Designing a minibinder against 4-carboxymuconolactone decarboxylase

The target is 4-carboxymuconolactone decarboxylase from an Acidimicrobiia bacterium.

Target: MGYRKRAWGTVGSMTEPRQPDVLSRLPIPEEVRDDVMEMLRVGPSAVWGRPVLSRRERSLATIAMMTAIGNEFAIREHIIMGLDSFGLSREEICEVMIQAAIYAGFPAAMKAFEIAIDVFAERDAAD

Starting binder: SKEEVIDEAADELYDRLKSEMKREGNTNLDKRDEDDVKDDIFDVIWEFVVGGSDDDDDDDDAEELAEEIKPFTPFLLAILVYVYSQ

The predicted pose of the binder on its target:
């Protein structure tokens, strides 16, 4: 049995929905909070579920965009997801960064390579 | 069951959160009860993947649910890192 105890509302008329405290702590102005939360809930599955590109192809495109934007956290996490969840090889990830060197610039590509090297080394050390 | 799949996903995401916060040199997570944090993570996954459920297509396929969680994982991790870094 792998589930955790959860606090449900007291049974008075019906079980009350639990509101994730983590989400309430995001710095979203109240005027747009519901809309932004709906976008976060719906967006990833709506896009990744579209059939014309495979999840593999979407992962390659995502790594390219994160490399071009230069968000180190996102580059790392999407390399990891590509390797672990979407069937990308290390060579394919490097090819995306080679492509980015031409279209996003050499500094962006070098940062992405540094991150990729770190991810590859961590996985090699872990078995 | 859905609960078991999400519980496993929460455990894995906790480990990645811990690793990422350590990489950033942030020790806030060390002061939190591990089970409390995992319960928070479970609730967020549930909200994003199960909340607002599909029509009456009853899906007990644990493997299918595990696949549905994957596109959310980087977004969830980003949210968790932001929140626990405060």
């Amino acid at each position: 049995m792998g589930y955790r105890k959860r606090a449900w509302g007291t049974v008075g008329s019906m079980t009350e929905p639990r509101q994730p405290d983590v989400l309430s702590r995001l710095p979203i102005p109240e005027e747009v909070r519901d809309d932004v939360m709906e976008m976060l809930r719906v967006g990833p599955s709506a896009v990744w579920g579209r059939p014309v590109l495979s999840r593999r192809e979407r992962s390659l495109a995502t790594i390219a965009m994160m490399t071009a934007i230069g968000n180190e956290f996102a580059i790392r996490e999407h390399i990891i997801m590509g390797l672990d969840s979407f069937g990308l090889s290390r060579e394919e990830i490097c090819e995306v960064m080679i492509q980015a060197a031409i279209y996003a610039g050499f500094p962006a590509a070098m940062k992405a390579f540094e991150i990729a090297i770190d991810v590859f080394a961590e996985r090699d050390a872990a078995d | 069951s859905k609960e078991e799949v999400i519980d496993e996903a929460a455990d894995e995401l906790y480990d990645r959160l811990k690793s990422e916060m350590k990489r950033e040199g942030n020790t806030n997570l060390d002061k939190r009860d591990e089970d409390d944090v995992k319960d928070d993570i479970f609730d967020v996954i549930w909200e994003f993947v199960v909340g607002g459920s599909d029509d009456d297509d009853d899906d007990d396929d644990a493997e299918e649910l595990a696949e549905e969680i994957k596109p959310f994982t980087p977004f969830l991790l980003a949210i968790l890192v932001y929140v626990y870094s405060q």

No binder here has been made or tested; structures and binding effects alike are predictions.

With the starting binder as parent, what does R23A/D39E do?

Result: a predicted loss. Alanine cannot replace Arg23's salt bridge to target Glu122 or its packing against target Arg76. Glu39, like the aspartate before it, only grazes the target's basic N-terminal stretch. The lost arginine contacts are the likelier cause.

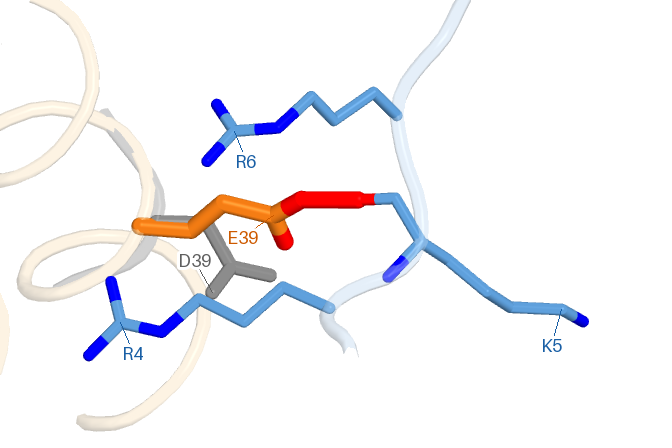
D39E near target Arg4, Lys5 and Arg6, with the old side chain gray, the new orange and the target's residues blue. Each close-up shows one of several predicted models, with close polar atoms joined by dashes; only those that persist from model to model count as bonds in the text.

How does D39S/F72Y/F75M fare?

Result: computed binding goes up, making this the parent. Tyr72 keeps its ring against target Arg41, Pro44 and Ser45 and adds a hydrogen bond to that arginine's backbone. Flexible Met75 reaches target Leu40 as well as Pro44, while Ser39 stays marginal. No single substitution can be credited.

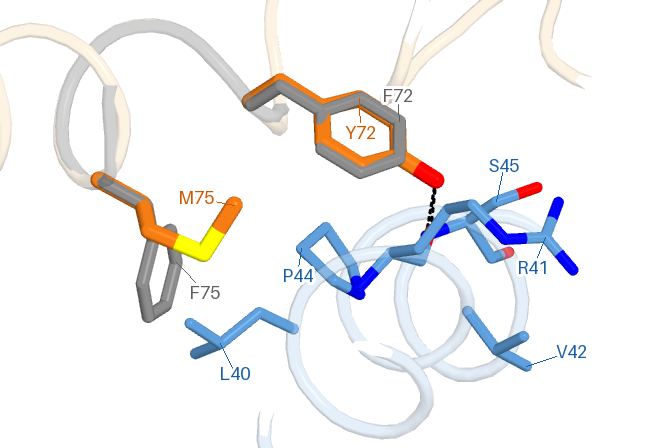
F72Y/F75M beside target Leu40, Arg41, Pro44 and Ser45.

What about R32K/E47L/F48D?

Result: a poorer predicted binder. Lys32 relieves a like-charge approach to target Arg25, but Leu47 lets go of target Pro20 and Leu23, and Asp48 loses the ring's contacts with target Met37 and Leu40. A short, charged side chain probably suits this greasy patch badly.

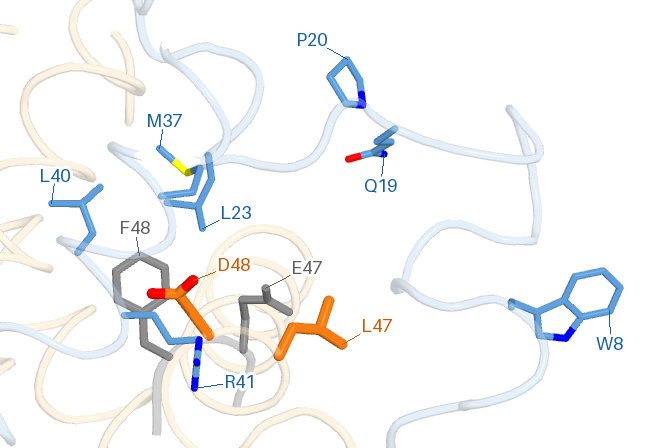
E47L/F48D near target Pro20, Leu23, Met37 and Leu40.

Where does E12Y/E20Q/F42Y lead?

Result: a predicted gain, and a new parent. Where Glu12 had no lasting contact, Tyr12 lies against target Met81 and hydrogen-bonds to target Asp84. Gln20 stays on target Phe73 without the negative charge, and Tyr42 merely brushes target Lys5. Tyr12 is a plausible contributor, though not isolated.

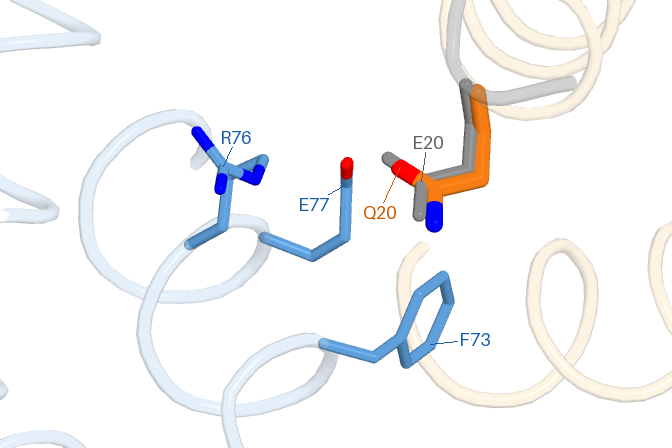
E20Q beside target Phe73, Arg76 and Glu77.

What would you expect from R23A/Y72H/L77I?

Result: it is predicted to impair binding. Ala23 again gives up target Arg76 and Glu122. His72 keeps the hydrogen bond to target Arg41, but its smaller ring no longer packs against that residue. Ile77 preserves leucine's contacts, so suspicion falls on the other two.

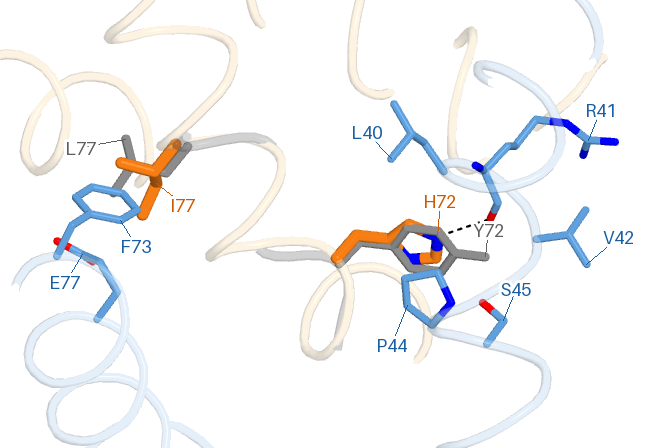
Y72H/L77I with target Arg41, Pro44, Phe73 and Glu77.

And R16Y/D43I/W46F?

Result: a large predicted loss. In the parent, Arg16 forms a salt bridge with target Glu77, Asp43 touches target Pro20, and Trp46 rests on target Trp8. The variant cannot be placed reliably on the target, so there are no new contacts to explain the drop.

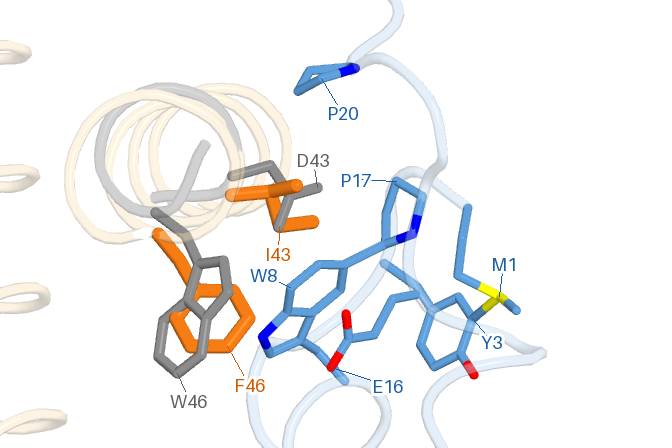
D43I/W46F, overlaid on the parent's pose, near target Trp8 and Pro20.

What happens with R23W/K70I?

Result: computed binding holds level, and the parent stays. Trp23 loses the salt bridge but still covers target Arg76 and hydrogen-bonds to target Asp118. Binder Ser19 and Gln20 gain hydrogen bonds to that arginine, while Ile70 keeps target Phe86 and drops Ser85. These exchanges may cancel.

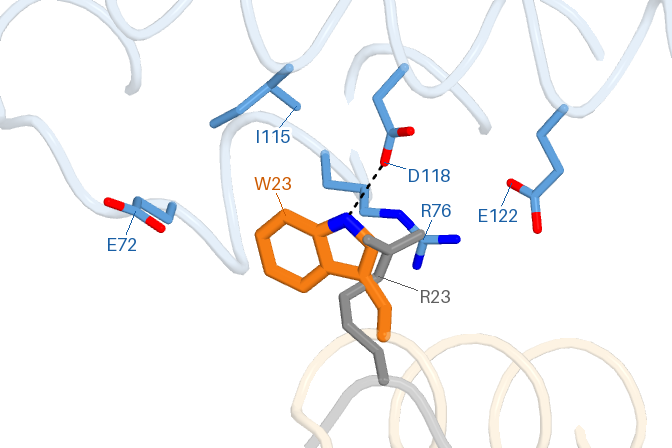
R23W among target Arg76, Asp118 and Glu122.

How does E47H/F48L/Y72F compare with the parent?

Result: a predicted tie, not carried forward. His47 retains target Pro20 and Leu23, Leu48 loses target Met37 and Leu40, and Phe72 keeps its packing without the hydrogen bond. The lost contacts appear dispensable in this combination.

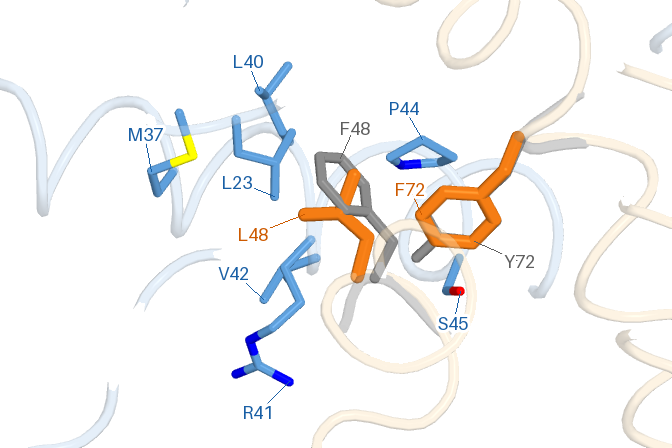
F48L/Y72F with target Leu23, Met37, Leu40 and Arg41.

What comes of E3Y/D7Y/E68Q?

Result: little predicted change, so the parent stands. The tyrosines make new contacts with target Lys5 and Tyr3, respectively. Gln68 loses a hydrogen bond to target Ser45, while binder Tyr72 gains one. Extra contacts need not improve predicted binding.

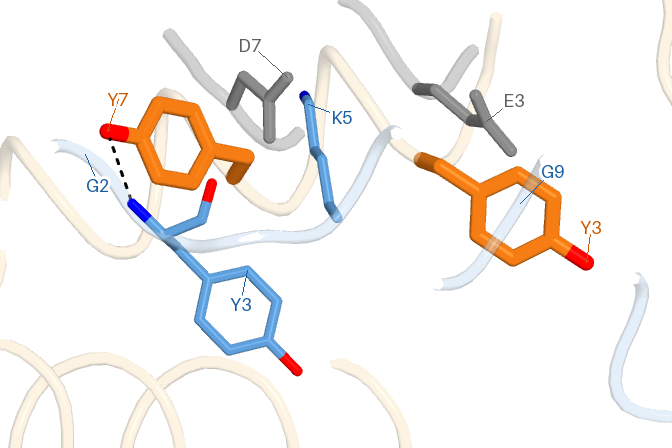
E3Y/D7Y beside target Tyr3 and Lys5.

Suppose the step is Y12E/F48L/Y72H: what follows?

Result: computed binding goes down. Glu12 exchanges tyrosine's packing and hydrogen bond for a negative charge beside target Asp84, which probably repels it. Leu48 and His72 both shed some packing too, so the blame may be shared.

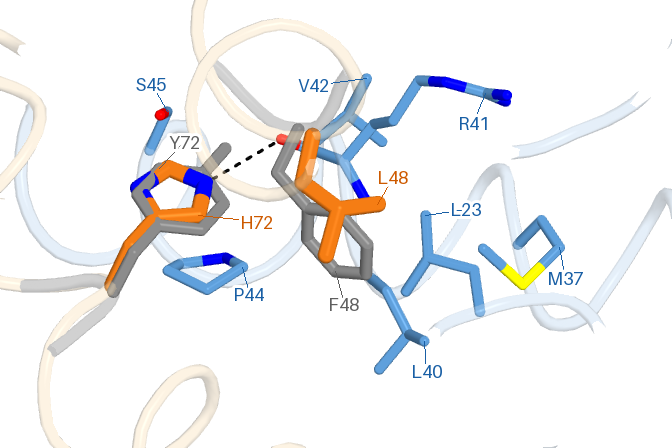
F48L/Y72H near target Leu23, Leu40, Arg41 and Pro44.

What is the effect of Q20M/R23N?

Result: this is a poorer predicted binder. Met20 still meets target Phe73, but short Asn23 reaches neither target Arg76 nor Glu122, and binder Tyr12 loses its hydrogen bond. Together with the alanine and tryptophan variants, this suggests that binder position 23 needs reach.

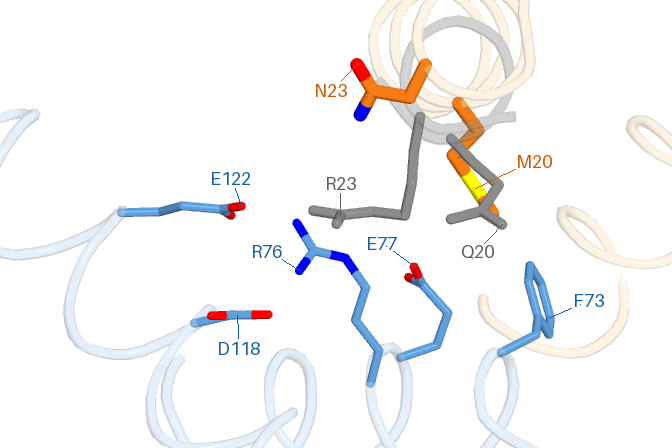
Q20M/R23N with target Phe73, Arg76 and Glu122.

How about N28K/F48L?

Result: predicted binding is essentially unchanged, and so is the parent. Binder position 28 makes no lasting contact either way. Leu48 keeps target Leu23 and Arg41, which seems sufficient without Met37 and Leu40.

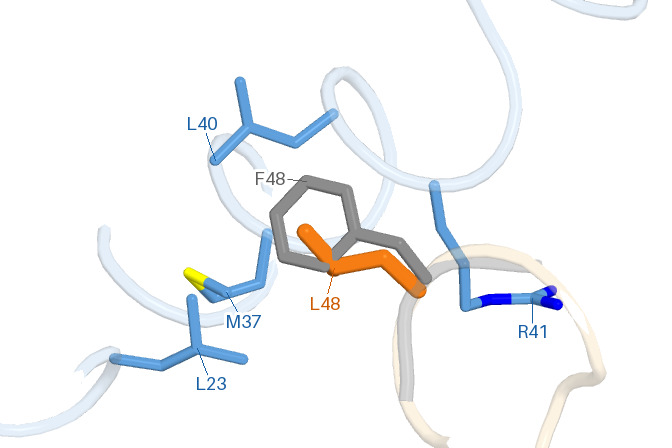
F48L beside target Leu23, Met37, Leu40 and Arg41.

What does Q20N/F48L bring?

Result: it is predicted to improve binding and becomes the parent. Asn20, one methylene shorter than glutamine, keeps target Phe73 and adds a hydrogen bond to target Glu77. Leu48 makes the same contacts as in the previous, neutral step, so the better-placed amide probably explains the gain.

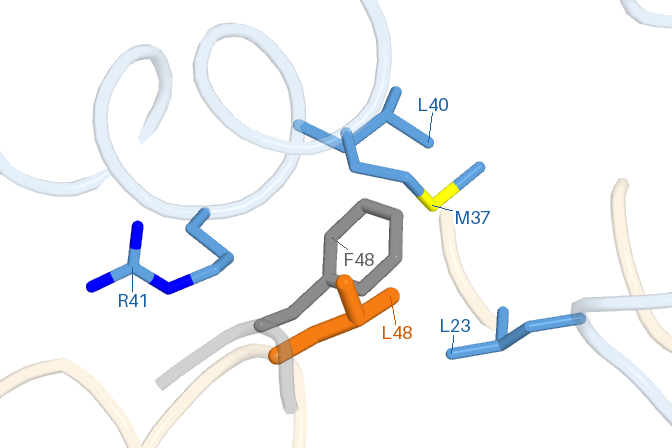
F48L among target Leu23, Met37, Leu40 and Arg41.

Where does L48F/G51R/D56Y take us?

Result: computed binding stays about level, and the substitutions are dropped. Phe48 regains target Met37 and Leu40. Of the two previously unengaged positions, Arg51 skims target Arg41 and Tyr56 meets target Tyr3. Leucine and phenylalanine again look interchangeable.

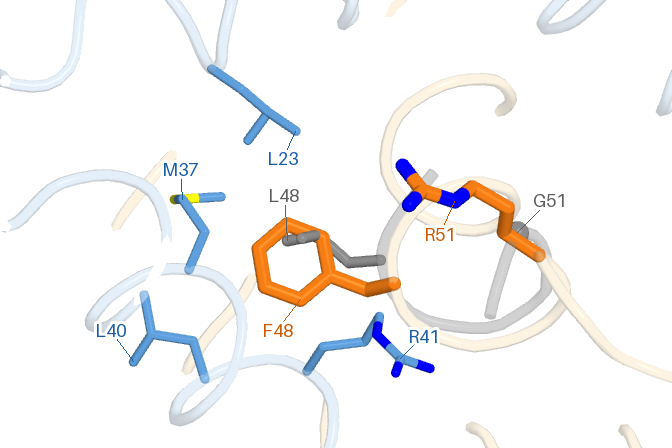
L48F/G51R near target Met37, Leu40 and Arg41.

What is your guess for R16Y/V83Q?

Result: computed binding falls sharply. Tyr16 still touches target Glu77 and Ile80, but trades the salt bridge for a bond to the glutamate's backbone. Gln83 hydrogen-bonds to target Val22 instead of Arg25. Binder Tyr12 also loses its packing, and binder Asn20 its hydrogen bond. Both large predicted losses include R16Y, which implicates it without isolating it.

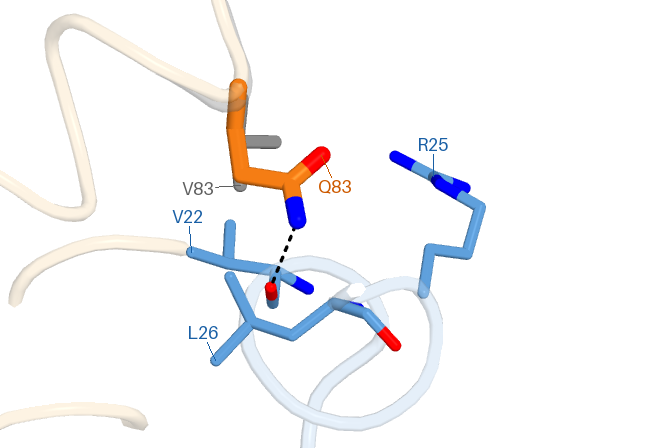
V83Q beside target Val22, Arg25 and Leu26.

How does N20R/D57Y/Y72F turn out?

Result: a predicted loss. Arg20 gains a salt bridge to target Glu72, but forfeits the bond to target Glu77 and brings positive charge near target Arg76. Tyr57 finds no partner, and Phe72 loses its hydrogen bond. Since Y72F appears earlier in a neutral step, Arg20 is the stronger suspect.

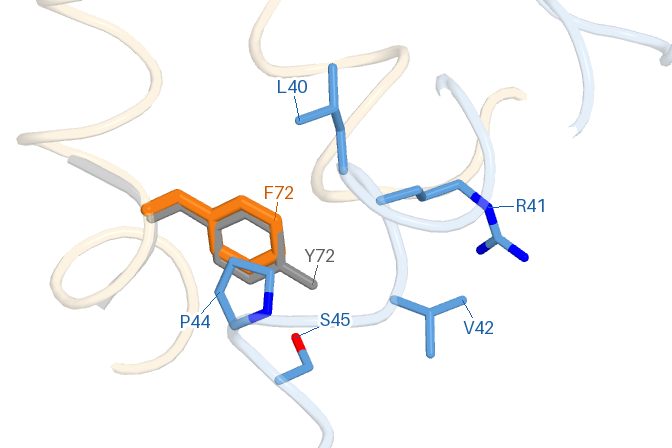
Y72F with target Arg41, Pro44 and Ser45.

And what of L77S/V83N?

Result: no appreciable predicted change, so the parent remains. Ser77 keeps leucine's neighbors and adds a hydrogen bond to target Glu77, while Asn83 keeps target Val22 but loses Arg25. One may offset the other.

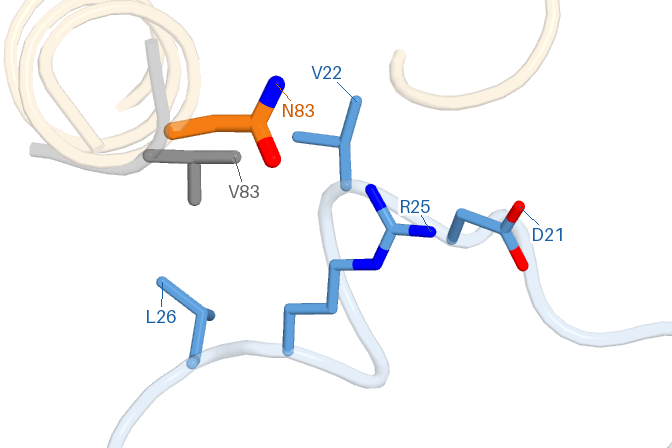
V83N near target Val22, Arg25 and Leu26.

The best design carries E12Y/E20N/D39S/F42Y/F48L/F72Y/F75M. It is a far better predicted binder than the start, with a confidently modelled interface.

Final binder: SKEEVIDEAADYLYDRLKSNMKREGNTNLDKRDEDDVKSDIYDVIWELVVGGSDDDDDDDDAEELAEEIKPYTPMLLAILVYVYSQ

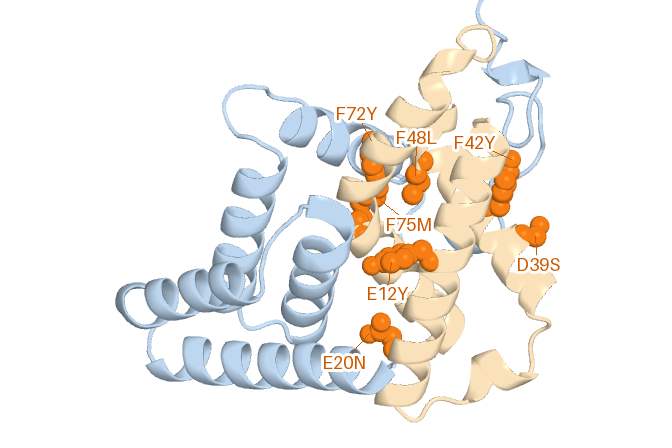
The final complex, with the target pale blue, the binder pale orange and side chains that differ from the start as orange spheres.

What, then, does this target want? On the binder's first helix, the predictions favor partners for its acidic residues: Tyr12 for target Asp84, Arg16 and the short amide Asn20 for target Glu77, and Arg23 for target Glu122. Tryptophan, which also reaches the target, appears tolerated at 23.

Elsewhere they favor mostly hydrophobic packing: leucine or phenylalanine at binder position 48 against target Leu23, tyrosine or phenylalanine at 72 across target Arg41 and Pro44, and Met75 beside target Leu40. Binder Pro71, Pro74 and Ile79 also line the interface, though no step varies them.

Judging from combined substitutions, the predictions disfavor tyrosine at binder position 16 most strongly, and also short side chains at 23, acids at 12 or 48, arginine at 20 and perhaps histidine at 72. Extra tyrosines against the target's N-terminus bring no clear predicted benefit.